Interviewer: The target is the FMN-binding split barrel domain-containing general stress protein from Maritimibacter.

Target sequence: MSELKKAKTDPTDVFWGTAEDTRFGMLGLKGKDQHLQPMTHFVDRDTNSLWFMTSRDTDLAKAAGEGWQTKMSGDGTEAWFILVSKGQDVQICCKGRLHYSDEMEKHKELWNPVAGAWFDGPEDPKLAVYRLELEEAAIWASTDSSFVFAWEIAKAHAKDEDPDVGTHTVINF

Starting minibinder: MTPRQKQAARVREVKAKIGPEDIEQLVIMYINDLINHEPELYPKFMRWVAESKTLTAEELFEQLDSIADQ

Predicted structure:
């Protein structure tokens, strides 16, 4: 089934499926003078969150870390996260609030062998863990078949209508 | 060794211990590290990417390792 049909009927499932099937997206802070950066995300559907492990000395951490000692109880920092599906037939721009985590249990939960390339363990003082509390996502989905795409273009032209090749949906968390 | 060479050696140790399913994550974290700590090397890496046809996570890792070992 095409992602276009799923996005029209169950866009929330398209969001989470895309997030689970991809390895990274582009993360950035709103209103900061820096570019979005590629980052591996970890999905937490139960709390409508994405989690990130990064170094305190990244541009993201420095931009957020004017108050990086700030606990999760603060309001967080507005952030955007962009995903593109493996087939490139789904693009997502989500936004939410990025919170610094000081919860060691979460650091341990996210810990994995790849992190060992940069950190000495979940207690490494260089490790910064962030939670993106999701608020909203815009989802663009298109047909993944060039035959269906060409057919829909031809059909729409013959009927003087817009082709049924893509959709744009906004969801809230 | 330079700090970059020490980091590259550490990454190689981890690469040897992980399965193929984790290589994409390693590559993404390595690219992020390059952006933040070796910004002069990132354009060199991206030029190589642009000149390549089809890239696997293994091929991306090999190039990152090669660039970092300079």
């Amino acid at each position: 089934m095409s992602e276009l049909k799923k996005a029209k009927t169950d866009p929330t499932d398209v969001f989470w499926g895309t997030a689970e099937d991809t390895r990274f997206g582009m993360l950035g802070l709103k209103g900061k003078d820096q570019h979005l950066q590629p980052m591996t995300h970890f999905v937490d559907r139960d709390t409508n969150s994405l989690w990130f492990m990064t170094s305190r000395d990244t541009d993201l951490a420095k931009a957020a870390g004017e108050g990086w000692q700030t606990k999760m109880s603060g309001d967080g920092t507005e952030a955007w996260f962009i995903l593109v599906s493996k087939g490139q037939d789904v693009q997502i721009c989500c936004k939410g609030r990025l919170h610094y985590s000081d919860e060691m249990e979460k650091h341990k939960e996210l810990w994995n062998p790849v992190a060992g390339a940069w950190f000495d363990g979940p207690e490494d003082p260089k490790l910064a863990v962030y939670r993106l509390e999701l608020e909203e996502a815009a989802i663009w989905a298109s047909t993944d078949s060039s035959f269906v795409f060409a057919w829909e273009i031809a059909k729409a032209h013959a009927k003087d209508e817009d082709p049924d090749v893509g959709t744009h949906t906004v969801i809230n968390f | 060794m330079t700090p970059r060479q020490k980091q590259a050696a550490r990454v190689r140790e981890v690469k040897a211990k992980i399965g193929p399913e984790d290589i994409e994550q390693l590559v993404i974290m390595y690219i992020n590290d390059l952006i933040n700590h070796e910004p002069e090397l990132y354009p060199k890496f991206m030029r190589w990417v642009a000149e390549s046809k089809t890239l696997t996570a293994e091929e991306l890792f090999e190039q990152l390792d090669s660039i970092a070992d300079q």

Every structure and binding outcome here is computed, not measured.

Would you expect A50Q, K53R and F61R to loosen this binder's hold on the target?

Designer: No, the predicted hold tightens, so this becomes the parent sequence. In binder helix 3, Lys53 has no steady contact, whereas Arg53 lies against target Phe24 and Val84 and hydrogen-bonds to the Val84 backbone. Binder Tyr42 and Met46 also engage, though His37 lets go. Positions 50 and 61 stay off the target, making arginine the likeliest contributor, but it isn't isolated.

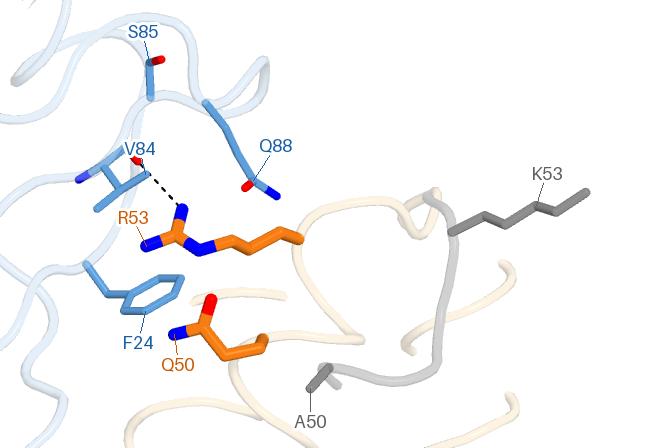
K53R and A50Q near target Phe24 and Val84, with the old binder overlaid on the new pose, old side chains gray, new ones orange and target residues blue. Dashes in these pictures mark polar contacts in a single prediction; the discussion ignores those that don't recur across predictions.

Interviewer: Any predicted binding penalty from I18V with R53E?

Designer: Yes, a large one, and no reliable pose emerges. Valine shortens a binder loop residue that touches target Val114. Glutamate reverses the charge at 53 and cannot donate arginine's hydrogen bond. Either could be responsible.

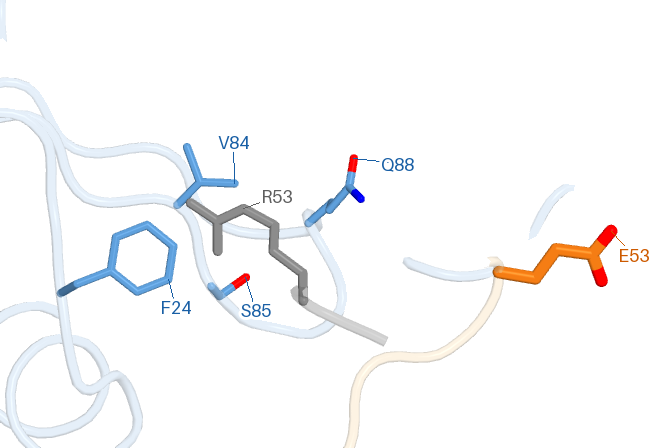
R53E near target Phe24 and Val84, overlaid on the parent's pose.

Interviewer: How do N32I and N36D look for binding?

Designer: Poor; predicted binding deteriorates. In binder helix 2, Ile32 trades a hydrogen bond to the target's Pro38 backbone for nonpolar contact with Phe24 and Pro38. Asn36 bonds to target Gln37 and touches Thr58, but Asp36 only grazes Gln37. This patch may prefer neutral hydrogen-bond donors.

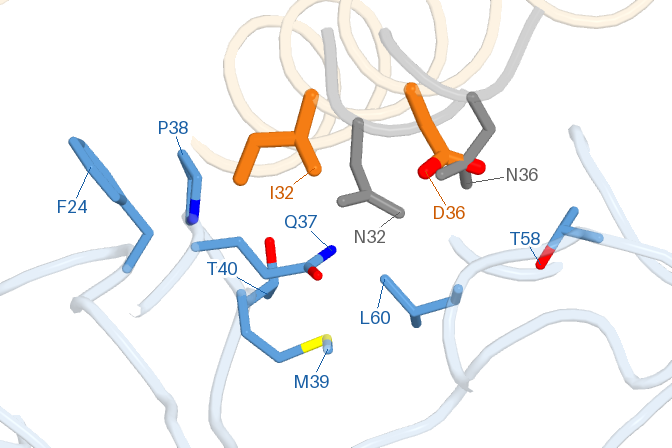
N32I and N36D near target Phe24, Gln37, Pro38 and Thr58.

Interviewer: Is the V49M, R53W variant predicted to bind more tightly than the parent sequence?

Designer: No, far less tightly. Binder Met49 keeps valine's contacts with target Phe24 and Pro38. Trp53 adds target Lys86 and Gln88 and shifts the backbone hydrogen bond from Val84 to Ser85, while binder Tyr42 leaves target His35. The contacts don't readily explain so large a drop.

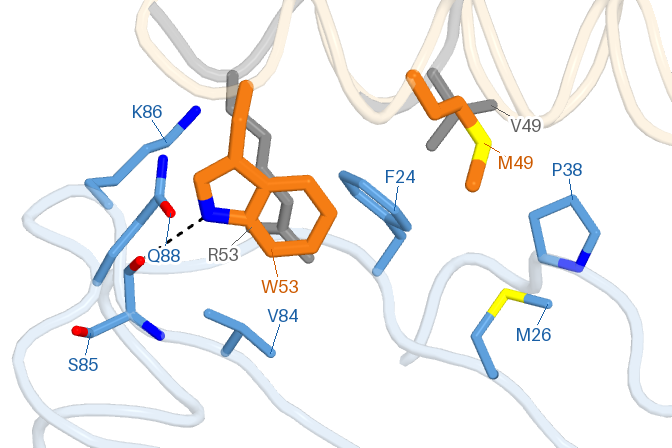
R53W and V49M near target Phe24, Pro38, Val84 and Lys86.

Interviewer: I only have budget for predicted improvements. Does Q7N with I18V and V49A qualify?

Designer: It doesn't; computed binding falls sharply, with no dependable pose. In the parent, binder Gln7 bonds to the target's Ala117 backbone and touches Trp118, Ile18 meets Val114, and Val49 covers Phe24 and Pro38. All three shrink, perhaps loosening several patches at once.

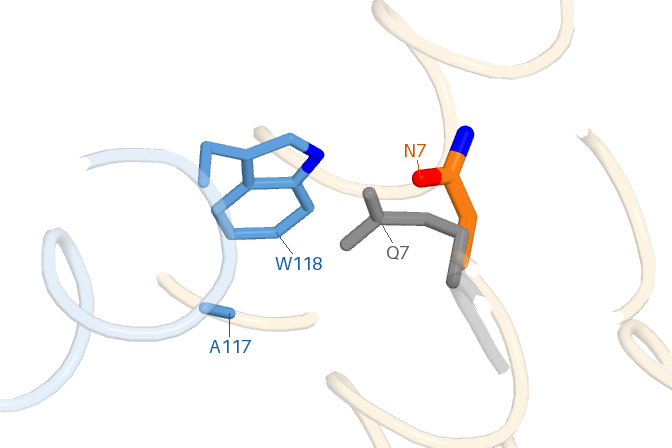
Q7N near target Ala117 and Trp118.

Interviewer: Do I28D and M29I compromise recognition of the target?

Designer: Yes, severely, according to the prediction. Binder Ile28 rests on target Phe24, Pro38 and Met39, whereas Asp28 touches only Arg23. Ile29 keeps methionine's contact with target Trp118 and adds Thr40. Putting a charge on a nonpolar patch is the more plausible cause.

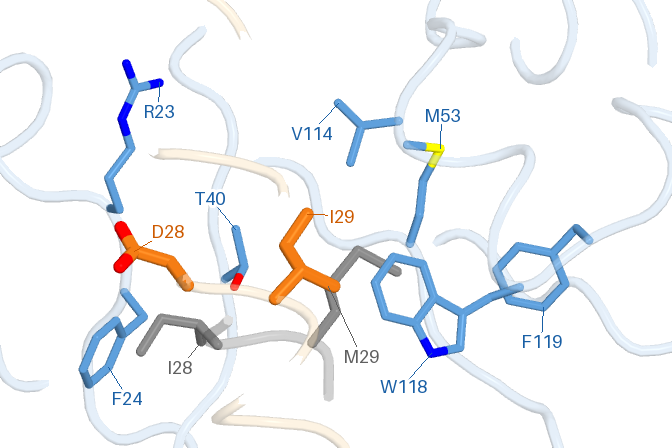
I28D and M29I near target Arg23, Phe24, Thr40 and Trp118.

Interviewer: Would you expect E24Q with M46R to loosen the hold?

Designer: Yes, it loosens greatly in the model. Binder Gln24 retains target Arg23 and adds Phe24. However, Arg46 gives up methionine's packing against target Met26 and Pro38, and nearby binder Tyr42 loses its contacts too. That surface probably suits a hydrophobic side chain better.

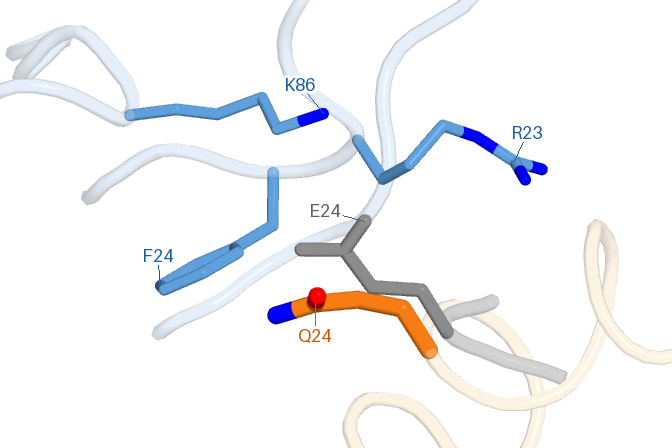
E24Q near target Arg23 and Phe24.

Interviewer: Any predicted penalty from D33V and Y42T?

Designer: Yes, a heavy one. Binder Val33 still touches target Trp118 but cannot make aspartate's hydrogen bond to it. Thr42 seems too short to replace tyrosine, which leans on target His35 and bonds to the Leu36 backbone. The two losses can't be separated.

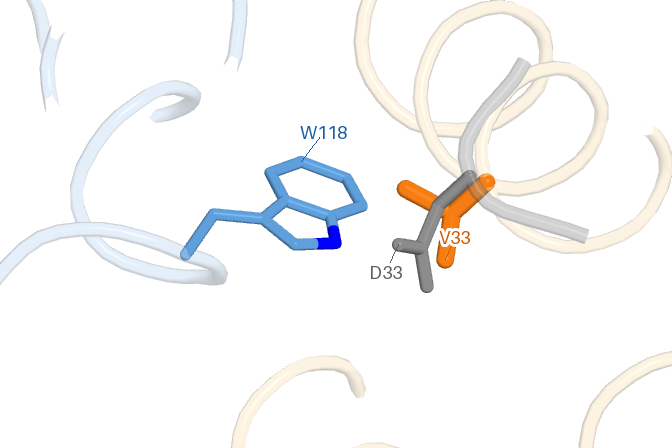
D33V beside target Trp118.

Interviewer: How does E24L with T56D look?

Designer: Promising: predicted binding improves, and this is the new parent sequence. Binder Glu24 touches only target Arg23, while Leu24 also reaches Phe24, a natural partner for leucine. Loop position 56 has no steady contact either way. The added hydrophobic packing may help, though neither mutation appears alone.

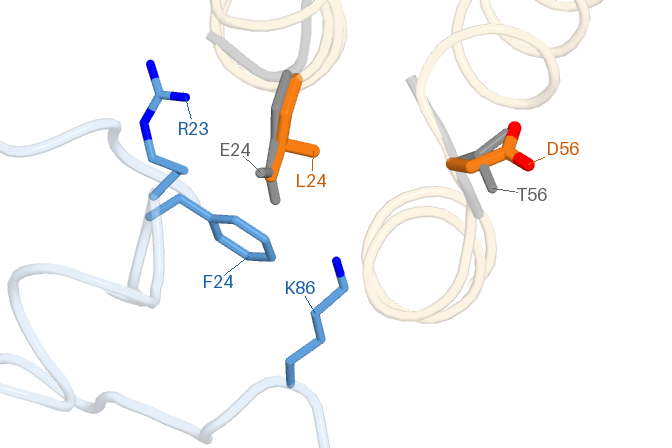
E24L and T56D, with target Arg23, Phe24 and Lys86.

Interviewer: Does the Q25P, F45G variant bind more tightly than that parent?

Designer: Yes, more tightly by prediction, so both mutations carry forward. Binder Gln25 touches target Thr40 and Val114 and bonds to Asn112. Pro25 keeps only Thr40 and picks up Arg23, perhaps fitting compactly near the start of helix 2. Neither Phe45 nor Gly45 steadily touches the target, but binder Asn32 and Met46 gain packing on target Pro38. The contacts only partly explain the gain.

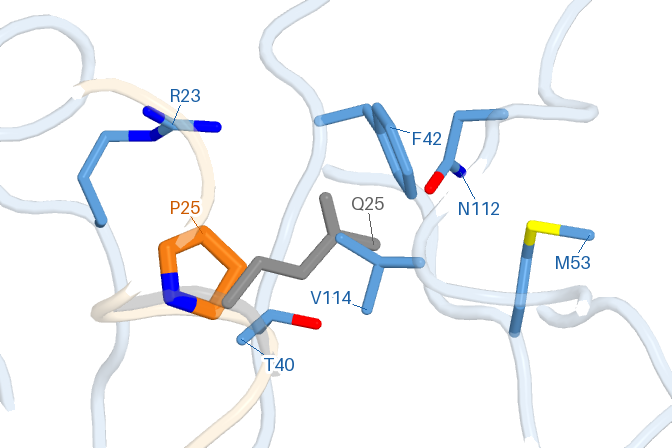
Q25P near target Arg23, Thr40, Asn112 and Val114.

Interviewer: On my budget, does I18W with D22Q qualify?

Designer: It doesn't; expected binding drops steeply, and the model finds no convincing pose. Binder Asp22 forms a salt bridge with target Arg23, which neutral glutamine cannot. Ile18 only brushes target Pro113 and Val114, but tryptophan might crowd that loop.

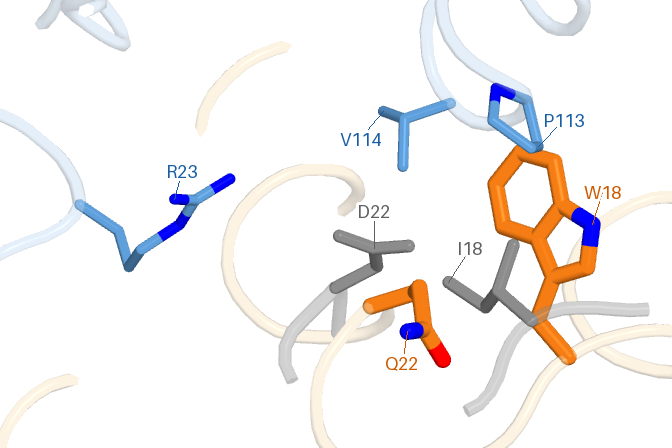
D22Q and I18W near target Arg23, Pro113 and Val114.

Interviewer: Do L26F and R53I compromise recognition?

Designer: Yes, predicted recognition suffers greatly. Binder Phe26 keeps leucine's partners, target Val114 and Trp118. Ile53 touches target Phe24, Val84 and Lys86, but its side chain cannot bond to the Val84 backbone. That loss could matter, as could the extra bulk at 26.

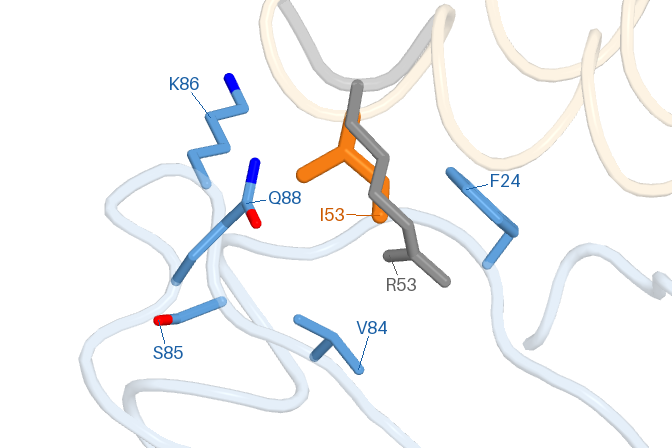
R53I near target Phe24, Val84 and Lys86.

Interviewer: Would you expect V11I with R53K to loosen the hold?

Designer: Yes, the computed hold is much looser. In binder helix 1, Ile11 meets target Trp118 as valine does. Lys53 preserves the charge but loses all of arginine's steady contacts, suggesting that the flat, hydrogen-bonding guanidinium group matters beyond its charge.

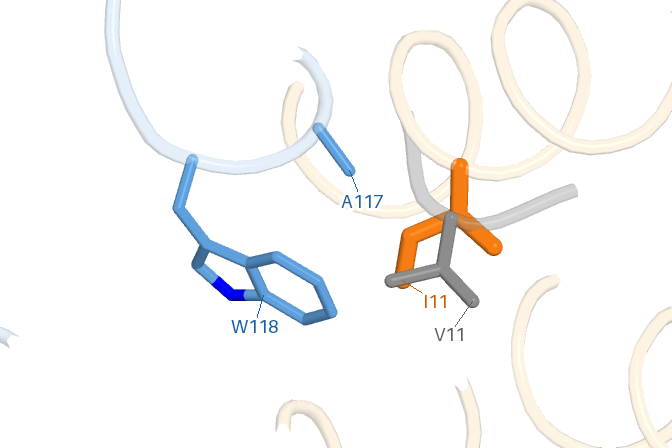
V11I near target Ala117 and Trp118.

Interviewer: Any predicted penalty from P25F and M29I?

Designer: Yes, a large one. Binder Phe25 keeps target Thr40 and reaches Phe42, Asn112 and Val114, but both it and binder Leu24 lose target Arg23. Ile29 still touches target Trp118. The ring may displace helix 2, although M29I also features in an earlier steep decline.

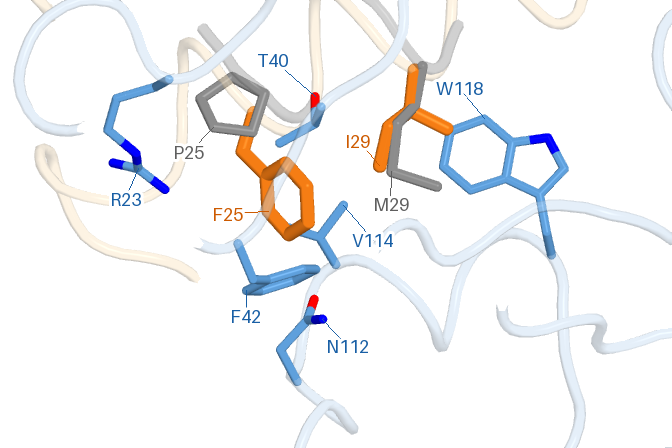
P25F and M29I near target Thr40, Phe42, Val114 and Trp118.

Interviewer: How do Q7E and P25S look?

Designer: Poor; modelled binding deteriorates. Binder Glu7 hydrogen-bonds to target Trp118 instead of the Ala117 backbone. Ser25 exchanges target Arg23 and Thr40 for Val114, and binder Leu24 again loses Arg23. Proline may help seat this end of the helix.

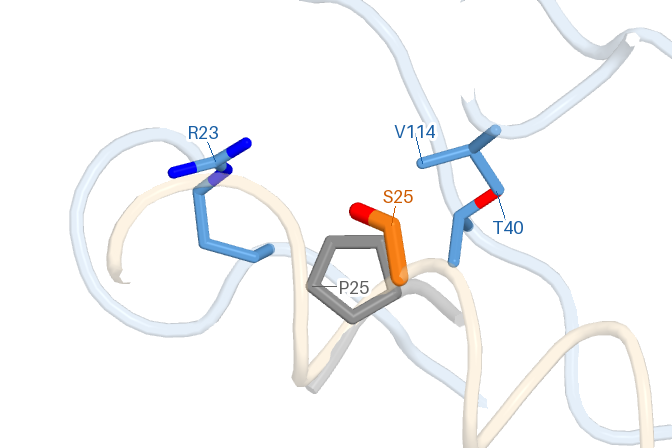
P25S near target Arg23, Thr40 and Val114.

Interviewer: Which design comes out best?

Designer: The one carrying E24L, Q25P, F45G, A50Q, K53R, T56D and F61R, predicted to bind far better than the start.

Final sequence: MTPRQKQAARVREVKAKIGPEDILPLVIMYINDLINHEPELYPKGMRWVQESRTLDAEELREQLDSIADQ

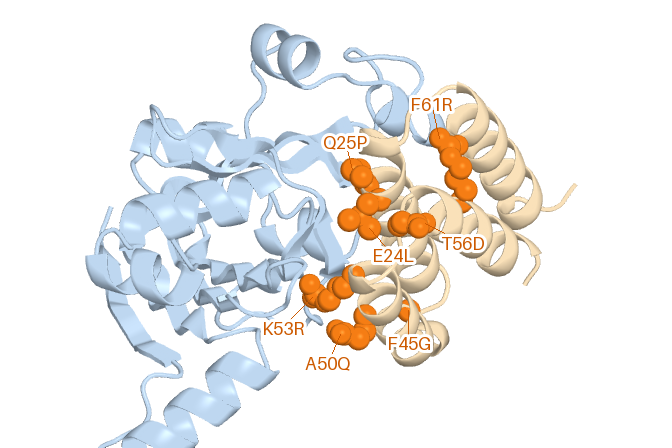
The final complex, with the target pale blue, the binder pale orange and side chains that differ from the start as orange spheres.

Interviewer: What does this target want from a binder?

Designer: The predictions favor hydrophobic cover over target Phe24 and Pro38, supplied by binder Leu24, Ile28, Met46 and Val49. Around target Trp118, they favor packing from binder Val11, Leu26, Met29 and Tyr30, with a hydrogen bond from Asp33.

They also favor specific polar pairings: binder Arg53 with the target's Val84 backbone, Tyr42 with the Leu36 backbone, Gln7 with the Ala117 backbone, Asn36 with Gln37, Asp22 with Arg23, and Arg10 with Asp120. At binder position 25, compact proline fares best.

Because mutations come in groups, individual credit remains an inference. Still, the predictions argue against charges at binder positions 28 and 46, replacing Arg53 even with lysine, and adding bulk merely to touch more of the target.